Antibody variants against the arsenical resistance operon repressor

The antibody Fv covers a pair of strands on the arsenical resistance operon repressor and the turn that joins them, reaching out to nearby helices and the C-terminal tail. This surface mixes charged side chains with nonpolar ones.

Target sequence: MEQFAQIFKSLSDPIRLRIVMLLQNEGELCVCDLMAVLGLPQSTVSRHLAYLKRNGWVSDRRQGIWMKYRVSSDCSPLCTDLMKSLLRHAAESHEAERDRSSLESFLKAKSRPCQ

Starting heavy and light chains: VH: EVQLVESGGGLVQPGGSLRLSCAASGFTFSDYYMNWVRQAPGKGLEWVGEINKPSHNYTTHYAESVKGRFTISRDDSKNSLYLQMNSLKTEDTAVYYCARLNGKYEGGYYYNLYFDPWGQGTTVTVSS VL: DIVMTQTPLSLSVTPGQPASISCKSSQSLLYFDGRNYVNWVLQKPGQSPQRLIYEASNRFSGVPDRFSGSGSGTDFTLKISRVEAEDVGVYYCMQVYTDTTFGQGTKLEIK

Here is the predicted structure of the unmutated complex.
């Protein structure tokens, strides 16, 4: 029961909800992309990513000087089902639409990876 | 003394398979990203791929020229890095080096990135 | 992918004379931290590559001070103030900004 509780606790934070939705929507992002869209400092974004990684929601890889994050392909069946429910119920919210639009605009304006 | 020693090279026919090993000594192997770099006869250096350390779930990534055919793995209990090469082509003929990536992570990014040490290399020849 | 272009590809130098090798990247390697993510390596005849310079201009311990690196952004230079016989080999620039790519190499020979 403790491991199930940790999976649910991972989604009990608005910042972590926004992070997993952004990663699912775009596929792979680095810390700077999330900072720009969320309007949060590097230390805050990195702390939430570490929490999500520890609990199996995201995986990371190094590309050059940056760490890239994505929704883990090894996400448990419960994690996968919760993600589907989250997307179905939260995708139409004003905040989710704003985040999607902000990310799209940021990536289009970006001249180089992760500045 | 920090050392990397490759082995397992040899002659193989196109379409064949070969597994290279890299034995590490003199440092804490699990603290480092490990890389393979190759050099075709008379040619320059070409990066092949990288495997992450245990804290990043041993994730891998590869040069496009080998993706889907080559697999990097490591056994930290044996201080060993491996390169499994499948569906070999004549273009894969090269000396294969393993290399330890050095770097520091701070402020959301890596700096002081460089390869040291390099192994002595092991020769793979893909010929019919 | 970032392309690294070296010139010249071959260089023949009289002992005691200077040598200069150019490396150009297809995009800037300068990050906001003021660092240029380009390294230089030397491969002596019959040997594996060895580290020479990191982050454009920083010599590793044990590298003679006749080696110097310079440049920023997309244009980088390796200079040897007075070439010695032990300096023969192939010099590569490499970028570590996005993955890793190498220049074609510059072969240095003594004439």
């Amino acid at each position: 029961m403790e491991q199930f509780a940790q999976i649910f606790k991972s989604l009990s934070d608005p910042i972590r909800l926004r992070i997993v939705m952004l990663l699912q929507n775009e596929g792979e992002l680095c810390v700077c992309d999330l900072m720009a869209v969320l309007g949060l400092p590097q230390s805050t974004v990195s702390r939430h990513l570490a929490y999500l990684k520890r609990n199996g929601w995201v995986s990371d890889r190094r590309q050059g000087i940056w760490m890239k994050y994505r929704v883990s392909s090894d996400c448990s069946p419960l994690c996968t089902d919760l993600m589907k429910s989250l997307l179905r119920h939260a995708a139409e919210s004003h905040e989710a639409e704003r985040d999607r639009s902000s990310l799209e605009s940021f990536l289009k304006a970006k001249s180089r990876p992760c500045q | 003394e920090v050392q990397l020693v490759e082995s397992g090279g040899g002659l193989v026919q196109p379409g064949g398979s070969l597994r290279l090993s890299c034995a590490a000594s003199g440092f804490t192997f699990s603290d480092y990203y490990m890389n393979w770099v190759r050099q075709a006869p008379g040619k320059g250096l070409e990066w092949v791929g990288e495997i992450n350390k245990p804290s990043h779930n041993y994730t891998t990534h590869y040069a496009e020229s080998v993706k889907g055919r080559f697999t990097i793995s490591r056994d930290d209990s044996k201080n060993s890095l491996y390169l499994q090469m499948n569906s070999l082509k004549t273009e894969d003929t090269a000396v294969y080096y393993c290399a330890r990536l050095n770097g520091k992570y701070e402020g959301g990014y890596y700096y002081n990135l460089y390869f040291d040490p390099w192994g002595q290399g092991t020769t793979v020849t893909v010929s019919s | 992918d970032i392309v690294m272009t070296q010139t010249p590809l071959s260089l023949s130098v009289t002992p005691g004379q200077p040598a200069s090798i150019s490396c150009k990247s297809s995009q800037s390697l300068l990050y906001f931290d003021g660092r240029n993510y380009v390294n230089w390596v030397l491969q002596k005849p019959g040997q594996s590559p060895q580290r020479l310079i990191y982050e454009a201009s920083n010599r590793f311990s044990g590298v003679p001070d006749r080696f110097s690196g310079s440049g920023s952004g997309t244009d980088f230079t390796l200079k040897i103030s007075r070439v010695e016989a032990e300096d023969v080999g192939v010099y590569y620039c490499m970028q570590v900004y996005t993955d890793t790519t190498f220049g074609q190499g510059t072969k240095l020979e003594i004439k």

All structures and binding outcomes described here are computed predictions, not measurements. Numbering is sequential along each chain. Binder residues are marked heavy or light, and unmarked residues belong to the target. Each design is compared with the baseline, the best design so far, initially the starting Fv.

The predicted outcome of heavy L113N with light D99S is a loss in target engagement. Heavy L113 rests against I65 in the turn, whereas the asparagine hydrogen-bonds to R62. Light S99 gives up the aspartate's hydrogen bond to Q63 and only grazes G64. The salt bridge from heavy E50 to R62 also disappears. These losses probably outweigh the new contacts, and the baseline stands.

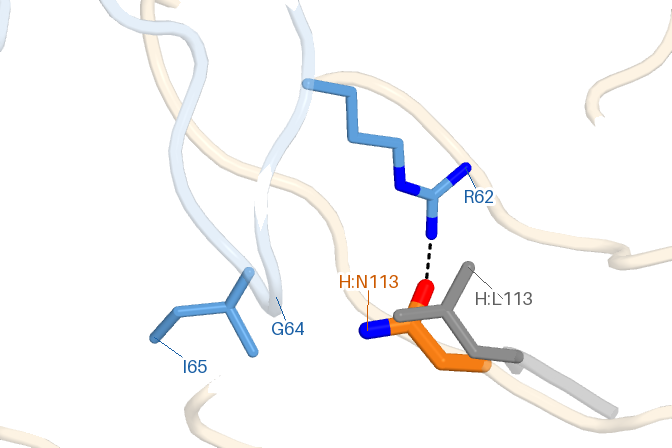
Heavy L113N near R62, G64 and I65, with the old side chain in gray, the new one in orange and target residues in blue. Here and below, any dashes link polar atoms that lie close in one sampled model; the discussion ignores those that don't recur across predictions.

Heavy Y109E with light S28Y is predicted to destabilize the complex. In the baseline, heavy Y109 brushes I65 and light S28 makes a backbone hydrogen bond to R112 in the tail. The variant cannot be placed reliably on the target, so its contacts offer no explanation. Neither swap is kept.

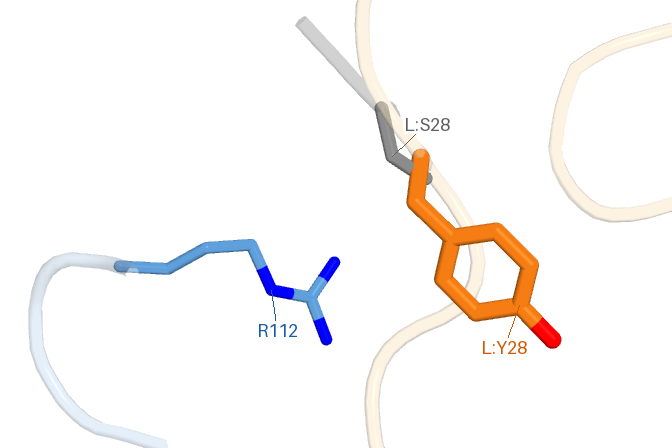
Light S28Y, shown with target R112.

After heavy P54K and light F32M, the modelled interface is plausibly more stable. Heavy position 54 makes no lasting target contact as either residue. Light F32 lies against Q115, while the methionine only skims Q115 and M35. Elsewhere, heavy H56 gains packing with R61, heavy H61 meets Q63 and heavy E106 makes a backbone hydrogen bond to Q42, although some other contacts lapse. The benefit may be indirect, perhaps because removing proline lets the second heavy loop settle differently. Both swaps enter the baseline.

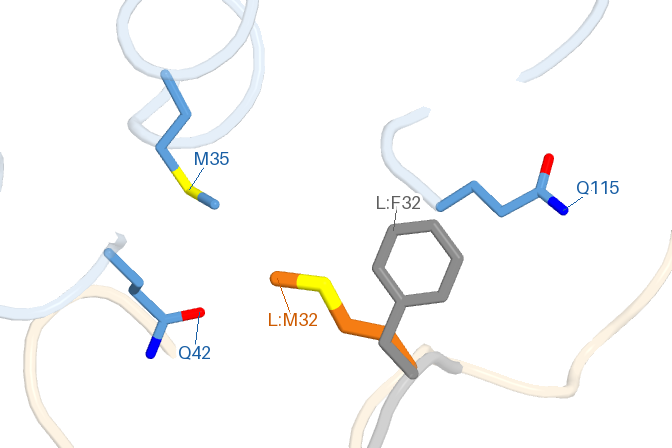
Light F32M near target M35, Q42 and Q115, with the old binder laid onto the new pose.

With light Y31V and light V96Q, the binder is expected to hold the target less tightly. Light Y31 hydrogen-bonds to Q42 and lies against I65, W66 and Q115, whereas the short valine scarcely reaches I65 and R112. Light Q96 turns a marginal contact into a main-chain hydrogen bond with I65, apparently too little to replace the aromatic ring. The baseline is retained.

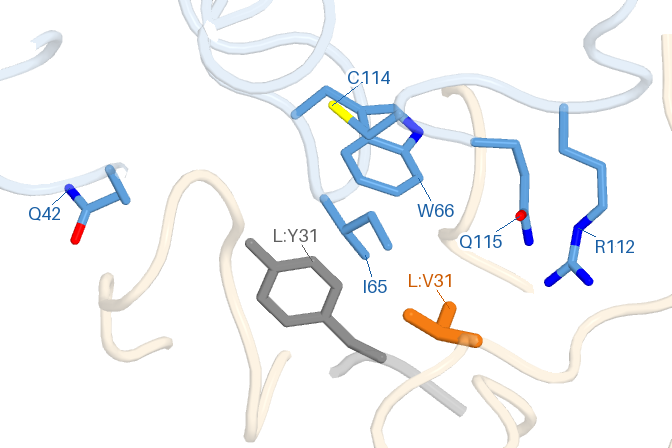
Light Y31V among target Q42, I65, W66, R112, C114 and Q115.

The design carrying heavy E50D and heavy G108P forms a weaker predicted complex than the baseline. The shorter acid keeps the salt bridge to R62. Proline presses against V31 and Q42, but the main-chain hydrogen bond between heavy G108 and M67 is gone, as are contacts from heavy E106 and heavy Y109 to Q42. Proline's rigid backbone and missing amide hydrogen may suit this loop poorly. Both swaps are dropped.

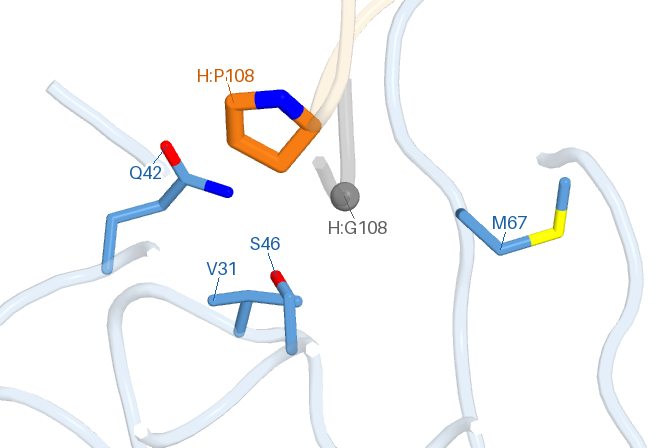
Heavy G108P beside target V31, Q42, S46 and M67.

For heavy E50R with light D99R, the computed outcome is a large loss in engagement. The swaps remove the acids that pair with R62 and hydrogen-bond to Q63, respectively, and no dependable bound structure emerges. Long, positive side chains near R62 plausibly cause both repulsion and crowding. The baseline keeps its acids.

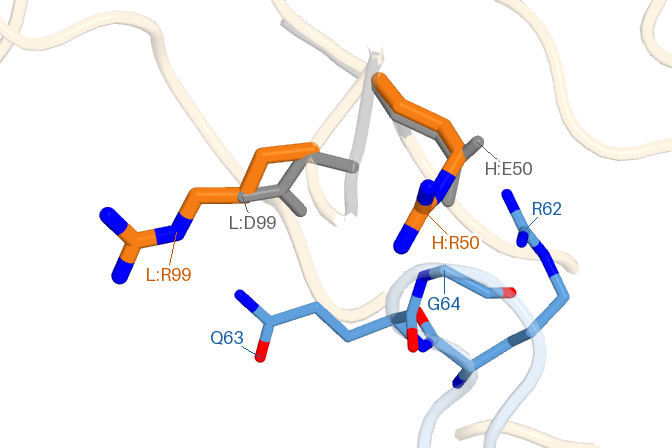
Light D99R and heavy E50R near target R62, Q63 and G64, with the variant laid onto the earlier design's pose.

Heavy H56S with heavy E106D is predicted to stabilize the complex. Serine gives up histidine's packing against D60 and M67, but keeps the hydrogen bond to D60 and the contact with R61, and adds a bond to the D60 backbone. A small hydroxyl side chain may fit this strand more closely. Heavy D106 preserves the backbone hydrogen bond to Q42, and nearby heavy Y109 now meets I65. Either swap could be responsible, and both are carried forward.

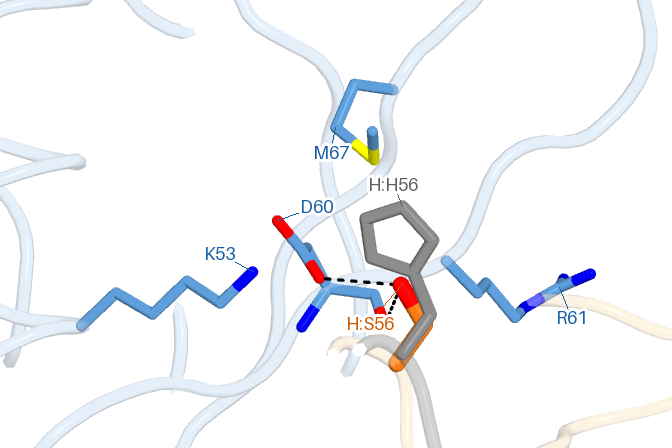
Heavy H56S with target K53, D60, R61 and M67.

After heavy Y33W, heavy S56G and light D99T, the interface is predicted to be far less stable. These swaps enlarge the ring against R62, remove the hydroxyl facing D60 and replace the acid bonded to Q63. Disturbing these neighboring sites together may be too much, but the variant's placement is too uncertain to tell. The baseline is unchanged.

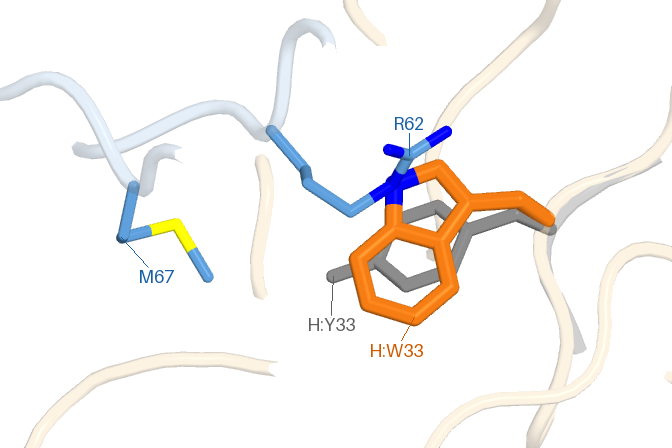
Heavy Y33W near target R62 and M67, with the variant laid onto the earlier design's pose.

With heavy Y33D, heavy Y109N and light M32R, the binder is predicted to bind more tightly. Heavy D33 replaces ring packing against R62 with a salt bridge, joining heavy E50 at that arginine. Heavy N109 gives up tyrosine's packing with Q42, I65 and W66 and merely brushes I65. Light R32 trades packing against Q115 for glancing contacts with C32, M35, C114 and Q115. Meanwhile, heavy L101 and heavy Y110 settle against R62 and I65, respectively. Better charge pairing is a plausible cause, though no design isolates it. All three swaps join the baseline.

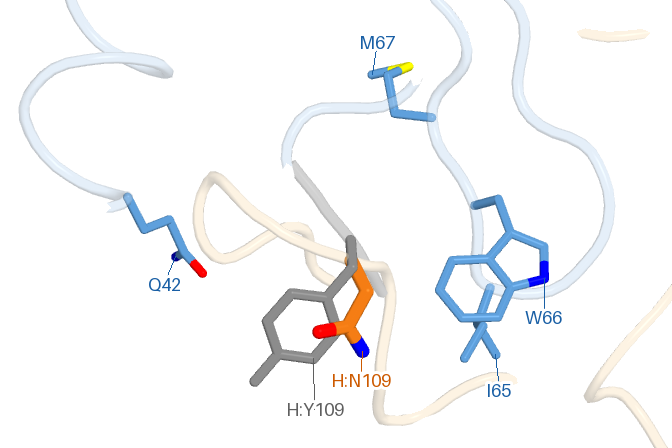
Heavy Y109N beside target Q42, I65, W66 and M67.

The predicted effect of heavy G107Q with heavy L113M is poorer engagement. Glutamine lies against Q42, S43 and S46 and makes backbone hydrogen bonds where glycine hardly made contact. Methionine keeps leucine's contact with I65 and adds G64. However, heavy L101 leaves R62, heavy D106 loses its bond to Q42 and light Y31 loses its bond to the C114 backbone. The larger residues may gain local contacts by displacing others, and neither is kept.

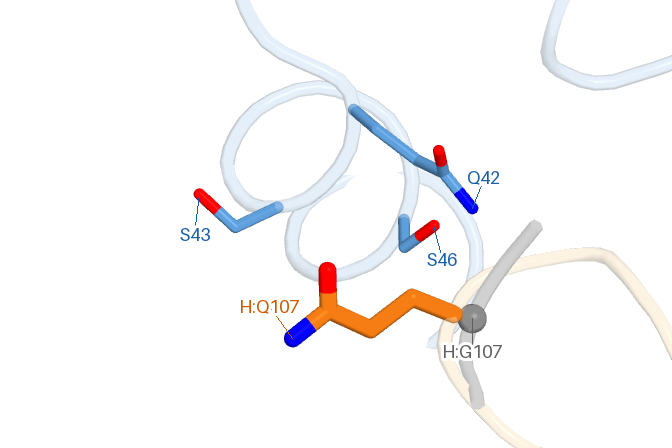
Heavy G107Q with target Q42, S43 and S46.

After light L30I and light Y97E, the modelled interface is about as stable as before. Light position 30 has no persistent target contact either way. Light E97 loses tyrosine's contacts with W66, R112 and Q115, yet retains both its packing and its main-chain hydrogen bond with I65. This suggests that the hold on I65 matters more here than the ring. The baseline stays.

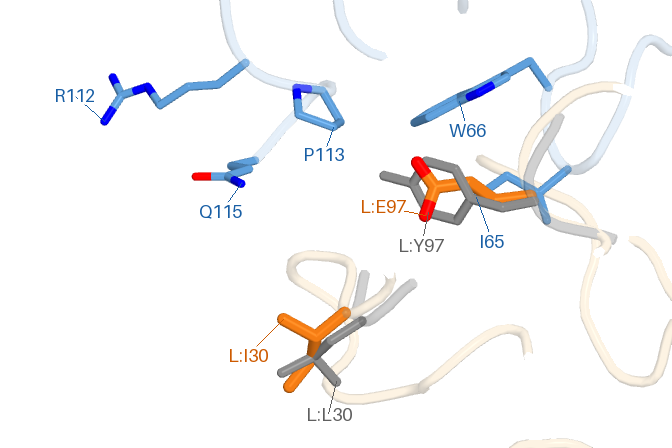
Light Y97E and light L30I with target I65, W66, R112, P113 and Q115.

The design combining heavy D33W, heavy G108Y and light Y31F is computed to bind less tightly than the baseline. Tryptophan lies against R62 but cannot form aspartate's salt bridge. Phenylalanine still covers I65 but lacks the hydroxyl to bond with the C114 backbone. Heavy Y108 spreads across V31, C32, M35 and Q42, where glycine made little contact. The added packing apparently fails to repay the lost polar interactions, and the swaps are set aside.

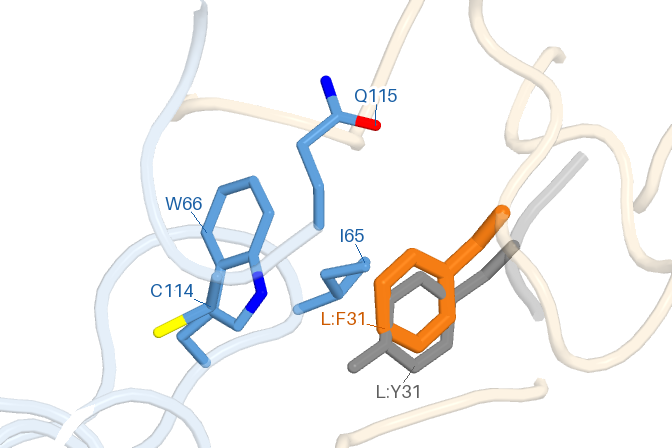
Light Y31F near target I65, W66, C114 and Q115.

For heavy S56Q with light Y97P, the predicted outcome is a large loss in engagement. No reliable bound arrangement is obtained. Proline may disrupt the main-chain bond to I65 that both tyrosine and glutamate support, while glutamine may fit poorly where serine bonds to D60. The baseline holds.

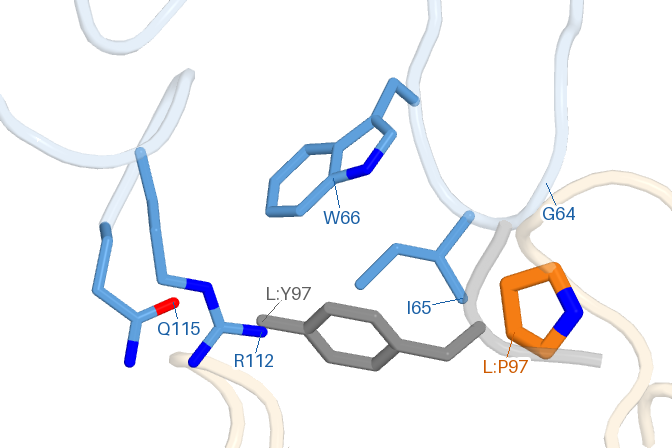
Light Y97P near target G64, I65, W66, R112 and Q115, with the variant laid onto the earlier design's pose.

Heavy S56H with heavy D106G leaves the predicted stability of the complex about unchanged. Histidine keeps serine's hydrogen bond to D60 and adds packing with R61 and M67. Glycine loses the backbone bond to Q42, while heavy N57 gains one to the D60 backbone. Serine therefore need not beat histidine in every setting, although the two swaps could offset each other. Neither is adopted.

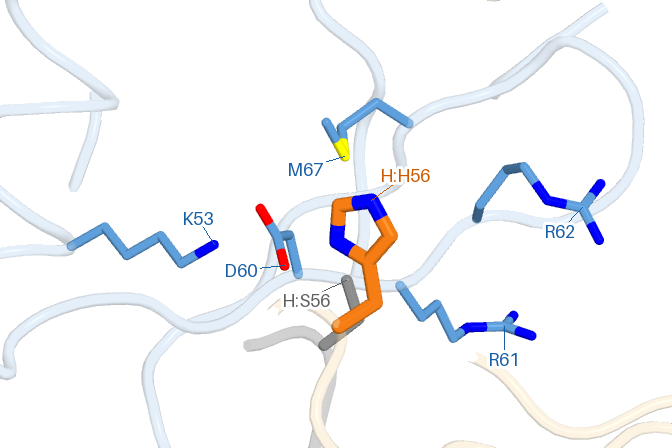
Heavy S56H with target K53, D60, R61, R62 and M67.

The best design overall carries heavy Y33D, P54K, H56S, E106D and Y109N, together with light F32R, reached by way of methionine. Its predicted binding is far better than that of the starting Fv, and its interface is modelled with confidence.

Final heavy and light chains: VH: EVQLVESGGGLVQPGGSLRLSCAASGFTFSDYDMNWVRQAPGKGLEWVGEINKKSSNYTTHYAESVKGRFTISRDDSKNSLYLQMNSLKTEDTAVYYCARLNGKYDGGNYYNLYFDPWGQGTTVTVSS VL: DIVMTQTPLSLSVTPGQPASISCKSSQSLLYRDGRNYVNWVLQKPGQSPQRLIYEASNRFSGVPDRFSGSGSGTDFTLKISRVEAEDVGVYYCMQVYTDTTFGQGTKLEIK

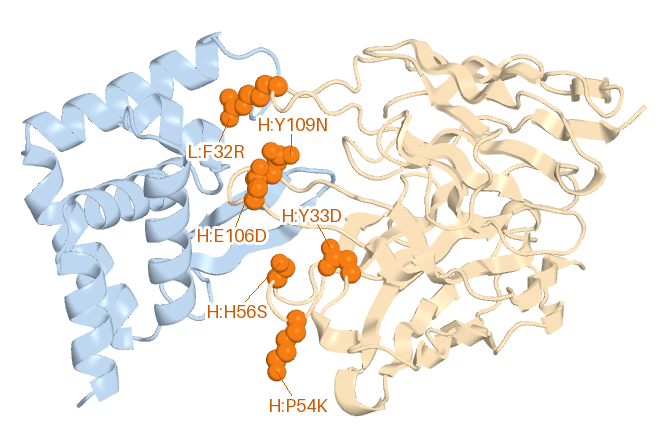
The whole final complex, with the target in pale blue, the binder in pale orange and side chains that differ from the start as orange spheres.

Because the swaps come in groups, preferences at single positions remain inferences. Along the target's strand, the predictions favor acids at heavy 33 and heavy 50 around R62, a hydrogen-bonding serine or histidine at heavy 56 facing D60, and aspartate at light 99 beside Q63. At the turn, they favor aromatic and aliphatic cover for I65 from heavy Y110, heavy L113, light Y31 and light Y37. Main-chain bonds to I65 come from heavy Y110 and light 97, where tyrosine or glutamate serves.

The predictions disfavor arginine in place of the acids at heavy 50 and light 99, tryptophan at heavy 33, proline at light 97 and loss of the light 31 tyrosine. They also favor keeping glycine at heavy 107 and heavy 108, where designs with larger side chains gain local packing yet fare worse.